Interviewer: The starting design is an 82-residue minibinder against a homing endonuclease LAGLIDADG domain-containing protein from Candidatus Omnitrophota.

Target: MFDDGQGDLFLSKEKQLLKWCRQKGVFSKAEVISFGTKNYYLRADRTVRDFVRQGIARKIGKDECMRRNLKGKMAWYEFVKIL

Starting design: MKRIRIRFTGLTARQFFNLIELLVEFLEDKGIDMSLDPEESEDYYIITIRITDDNGNVVELEFRLKKRDVEEEIERRRREQQ

Predicted starting complex, target first:
Amino acid sequence: MFDDGQGDLFLSKEKQLLKWCRQKGVFSKAEVISFGTKNYYLRADRTVRDFVRQGIARKIGKDECMRRNLKGKMAWYEFVKIL
Amino acid sequence: MKRIRIRFTGLTARQFFNLIELLVEFLEDKGIDMSLDPEESEDYYIITIRITDDNGNVVELEFRLKKRDVEEEIERRRREQQ
Repeated sequence: MFDDGQGDLFLSKEKQLLKWCRQKGVFSKAEVISFGTKNYYLRADRTVRDFVRQGIARKIGKDECMRRNLKGKMAWYEFVKIL
Repeated sequence: MKRIRIRFTGLTARQFFNLIELLVEFLEDKGIDMSLDPEESEDYYIITIRITDDNGNVVELEFRLKKRDVEEEIERRRREQQ
């Protein structure tokens, strides 16, 4: 039996990613892939794309990225607090 | 525009995870897009990394990794991080 501190090792990978996305607020595709690699979740990039389809996150458009100084060619996402 | 596909069958899960860490850093630094699309069979993860340049040229890197090998590497890394 594991508590919440050890429970991070046994949380579903999707829940761990969701928690991370919420904490970041704004994050890039590169950060998602890095999170997945470091936290052993090969589906992380695909899962964030699914979050966007489900309305849990949104893909930040090119014009908004420029206004917010979000750099790089990889996509940027924003966590949507209310589904 | 060209599309090139390269298949890898000899990498360990450790080598694969190390490669991805370096590749993400390198491609982000160069402003080059990538995506990572896993598929799963009974015994394997089949992971396609798609790298797309500004001209629309695509390189696909396909990796076949035994699930057992991936799971063992994940557990090893988890223990190292505690």

How does it sit?

Designer: Its first helix lies against target A30, I33, T37 and L42, while its second strand makes backbone hydrogen bonds and salt bridges along the target's K29 and R43–R49 region. Every structure and binding effect here is computed, not measured.

Interviewer: The first candidate is M34K, in the binder's second strand.

Designer: It comes out behind in the prediction. M34 packs against target I33 and M74 and hydrogen-bonds to the K29 backbone. Lysine yields no reliable pose, probably because it puts charge in a greasy spot.

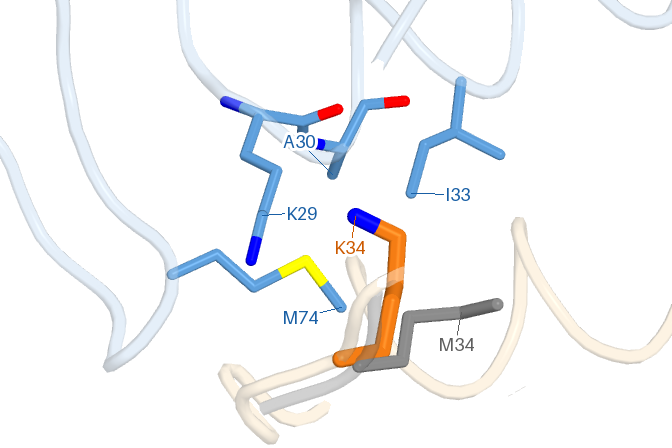
M34K, laid onto the earlier pose near target K29, I33 and M74, with the old side chain gray, the new one orange and target residues blue. Only one of the repeated predictions is pictured each time, with dashes for its possible hydrogen bonds; some don't hold up in repeat predictions, and the text doesn't count them.

Interviewer: And L36V, on the same strand?

Designer: That is predicted to bind more tightly and becomes the parent sequence, the basis for further mutations. Valine keeps the backbone hydrogen bond to target D45 and adds packing against I33. Its branched shape also suits strands.

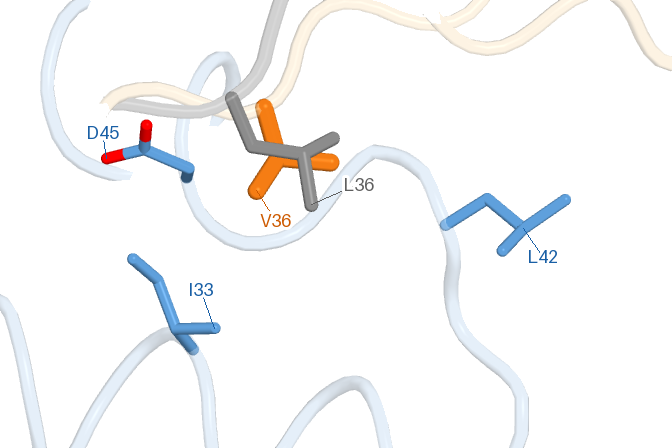
L36V with target I33, L42 and D45.

Interviewer: What about E40A, further along?

Designer: The prediction is about level, so the parent stays. The salt bridge to target R43 disappears, suggesting it is dispensable, though binder Y45 gains a hydrogen bond to target D8 and binder F17 loses L42.

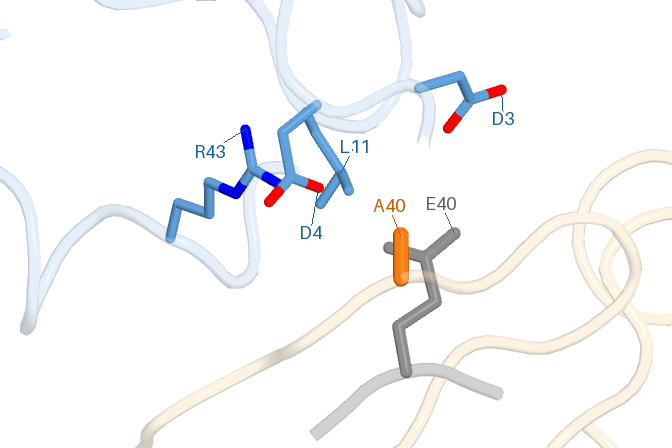
E40A with target D3, D4, L11 and R43.

Interviewer: Next is V24K/V36W/R78Y, across both helices and the strand.

Designer: It falls far behind in the prediction, with no dependable placement. Both valines pack against target I33, where charge or bulk may fit poorly, and R78 loses its charge for pairing with target D4. The blame cannot be divided.

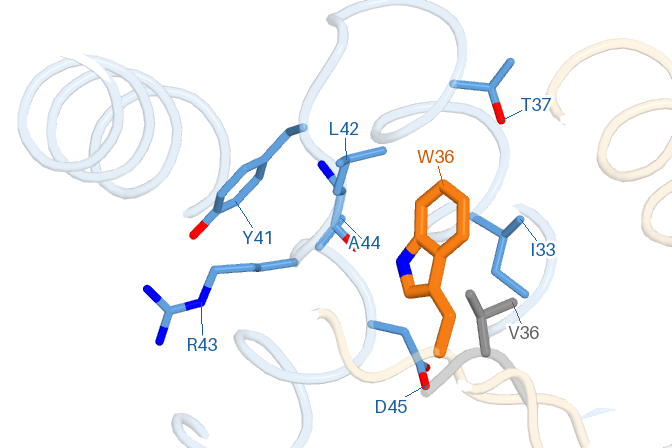
V36W with target I33, T37, L42 and D45.

Interviewer: I20T/V24L/K66E changes the first helix and fourth strand.

Designer: This comes out ahead in the prediction and is kept. L24 retains valine's contacts with target A30 and I33 and also reaches S34 and M74. T20 settles against T37, which isoleucine only grazes in the parent, while position 66 stays off the target. Leucine's reach is a plausible cause, but is not isolated.

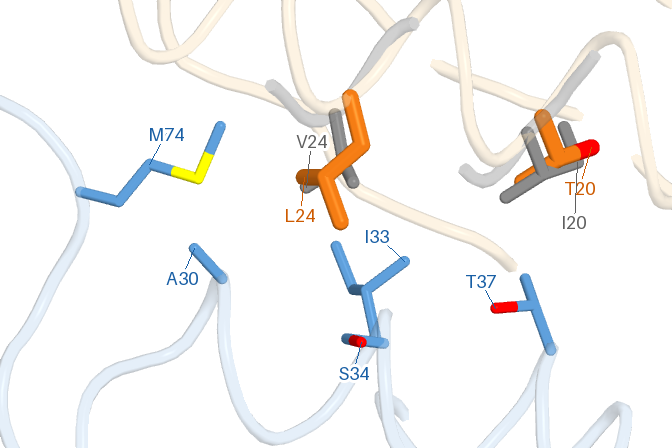
V24L and I20T with target A30, I33, S34, T37 and M74.

Interviewer: Then L22E/R77H, one in each helix?

Designer: Tighter binding is predicted, and both carry forward. The contacts don't explain it: position 22 stays clear of the target, and histidine rests on target Y40 as arginine does.

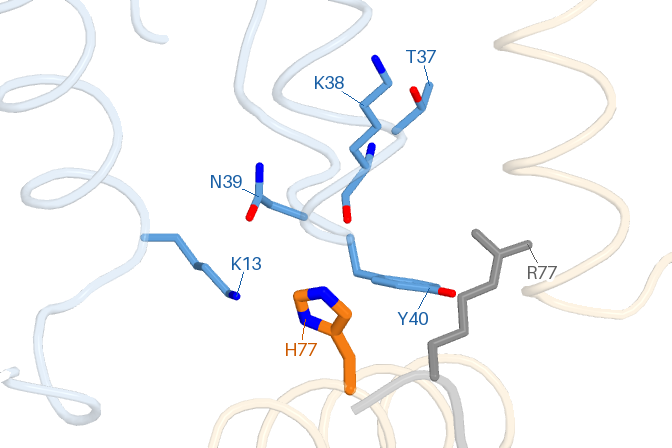
R77H with target K38, N39 and Y40.

Interviewer: What does I32Y do, in the second strand?

Designer: It is predicted to bind far more weakly. I32 only brushes target K73 and M74, and tyrosine just M74. Despite gains elsewhere, binder T20 loses T37 and L24 loses A30 and S34, so the ring may displace the first helix.

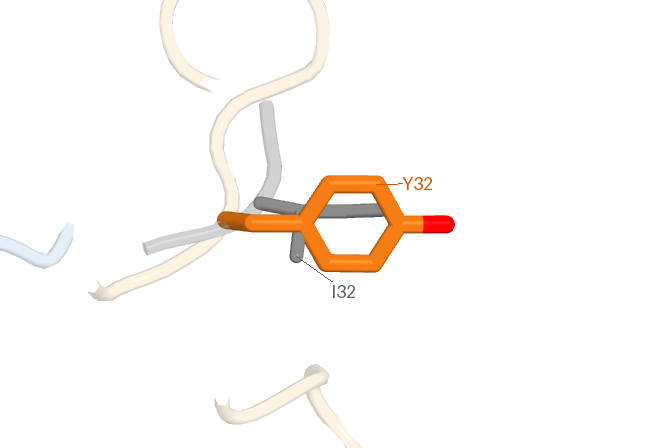
I32Y, with the old binder laid onto the new pose and no target residue near enough to draw.

Interviewer: How about S35N/V36A/H77I, in that strand and the second helix?

Designer: The prediction puts it far behind, without a settled pose. S35 scarcely meets the target, but V36 packs against I33 and H77 against Y40. Alanine may leave a gap, though any of the three could matter.

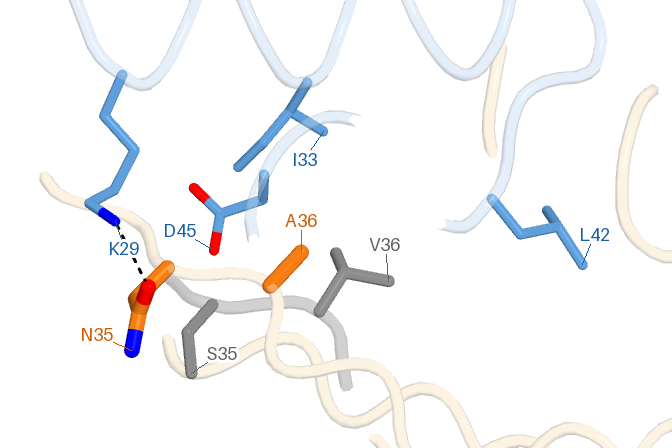
V36A and S35N with target K29, I33, L42 and D45.

Interviewer: And L24A alone, in the first helix?

Designer: Much weaker binding is predicted. Alanine keeps target I33 but loses A30, S34 and M74, apparently too short to cover that patch.

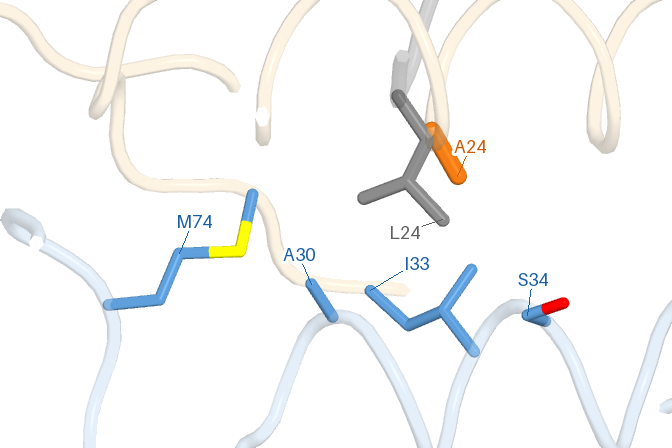
L24A with target A30, I33, S34 and M74.

Interviewer: F17W is in the same helix.

Designer: It lands far behind in the prediction. F17 nestles against target T37, Y40 and L42. With tryptophan no convincing complex forms, perhaps because the larger ring cannot fit.

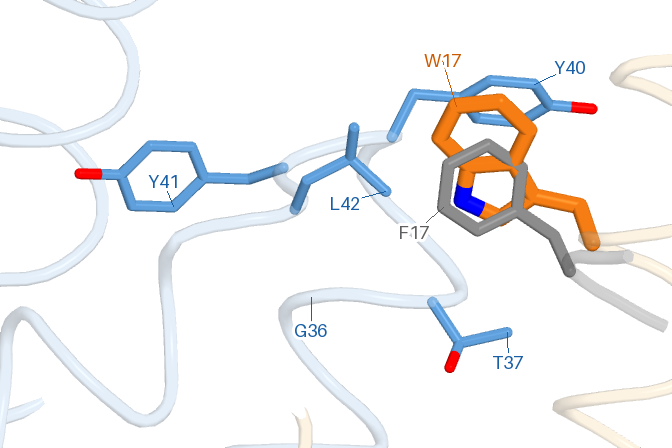
F17W with target T37, Y40, Y41 and L42.

Interviewer: D37G/R76I/Q82Y spans the strand, second helix and tail.

Designer: That is predicted to bind much more weakly, and its position is uncertain. R76 and Q82 have little or no target contact. Glycine removes the salt bridge to target R49 and may loosen the strand, making it the likeliest suspect.

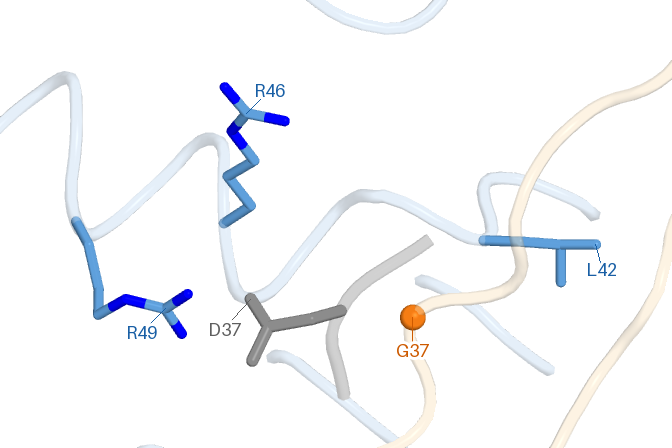
D37G with target L42, R46 and R49.

Interviewer: What of E28V/R68A/H77S, in the helices and a loop?

Designer: It too comes out far behind in the prediction, lacking a trustworthy pose. In the parent, E28 touches target A30 and H77 touches Y40, while R68 has no lasting contact. Shortening either contacting residue could be responsible.

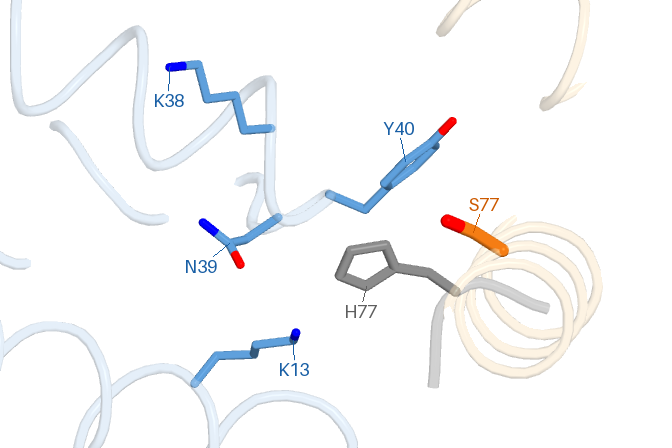
H77S with target K38, N39 and Y40.

Interviewer: Back in the first helix, L24Y?

Designer: Predicted binding is far weaker. Tyrosine hydrogen-bonds to the target A30 backbone, but binder M34 and V36 lose I33, and T20 loses T37. The ring seems to prop the surfaces apart.

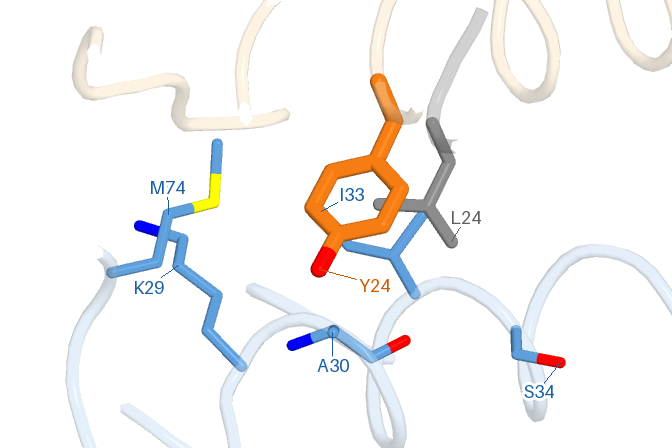
L24Y with target A30, I33, S34 and M74.

Interviewer: L27A/I32Y/V70I combines helix, strand and loop mutations.

Designer: It comes out ahead in the prediction and becomes the parent. A27 now grazes target M74, Y32 and I70 remain marginal contacts, and binder M34 regains M74. Since I32Y alone fares badly, its companions evidently change its effect; A27 might make room for the ring.

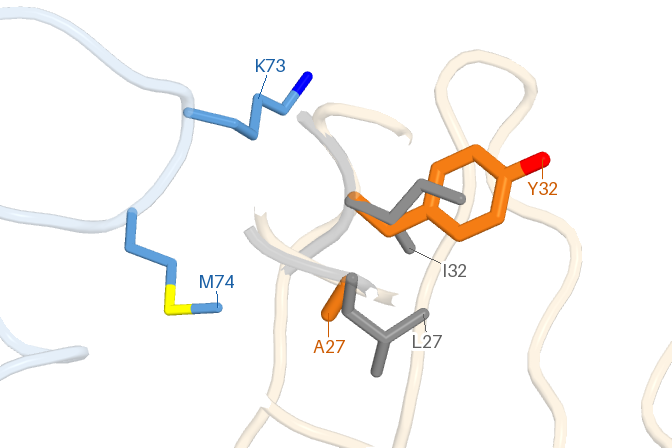
I32Y and L27A with target K73 and M74.

Interviewer: Now M1S/T20Q/Y45A/E71P, covering the N-terminus, both helices and the third strand?

Designer: The set is predicted to bind more tightly and is kept. Q20 turns packing against target T37 into a hydrogen bond and reaches I33. P71 meets Y40 as binder H77 leaves it, A45 mostly gives up L42, and S1 stays away. Binder F17 also gains Y41, and D37 a salt bridge to R46. No single mutation can take the credit.

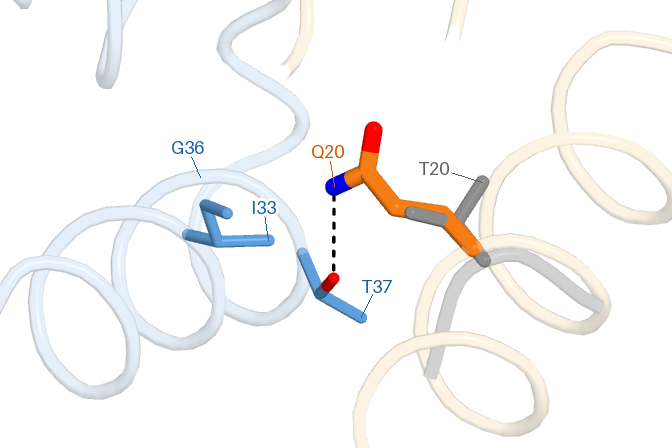
T20Q with target I33, G36 and T37.

Interviewer: And N18A, in the first helix?

Designer: The prediction is essentially unchanged, so the parent stays. Neither side chain holds onto the target.

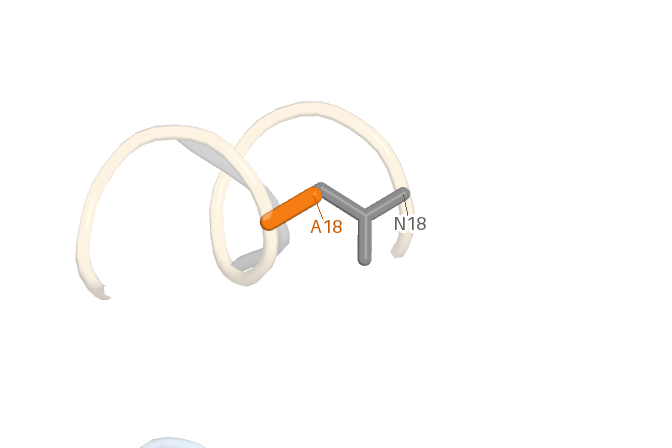
N18A, with no target residue near enough to draw.

Interviewer: Which design is best overall?

Designer: The one completed by M1S/T20Q/Y45A/E71P, far ahead of the start in the prediction and with a confidently modelled interface.

Final design: SKRIRIRFTGLTARQFFNLQEELLEFAEDKGYDMSVDPEESEDYAIITIRITDDNGNVVELEFRLEKRDIPEEIERHRREQQ

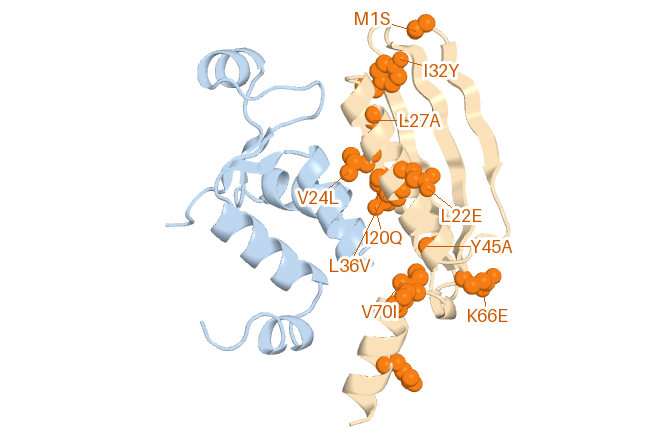
The final complex, target pale blue and binder pale orange, with side chains that differ from the start as orange spheres.

Interviewer: So what does this target want?

Designer: The predictions favor medium-sized hydrophobic side chains around target I33 and M74: binder L24, M34 and V36. They favor phenylalanine at 17, against target T37 and Y40–L42, and a strand that makes backbone hydrogen bonds to K29, D45 and R49. Glutamine at 20 facing T37, aspartate at 37 facing R46 and R49, and proline at 71 against Y40 also feature, though none is tested alone.

They disfavor lysine at 34, tryptophan at 17, alanine or tyrosine at 24, and tyrosine at 32 without accompanying mutations. Positions 18 and 40 tolerate alanine.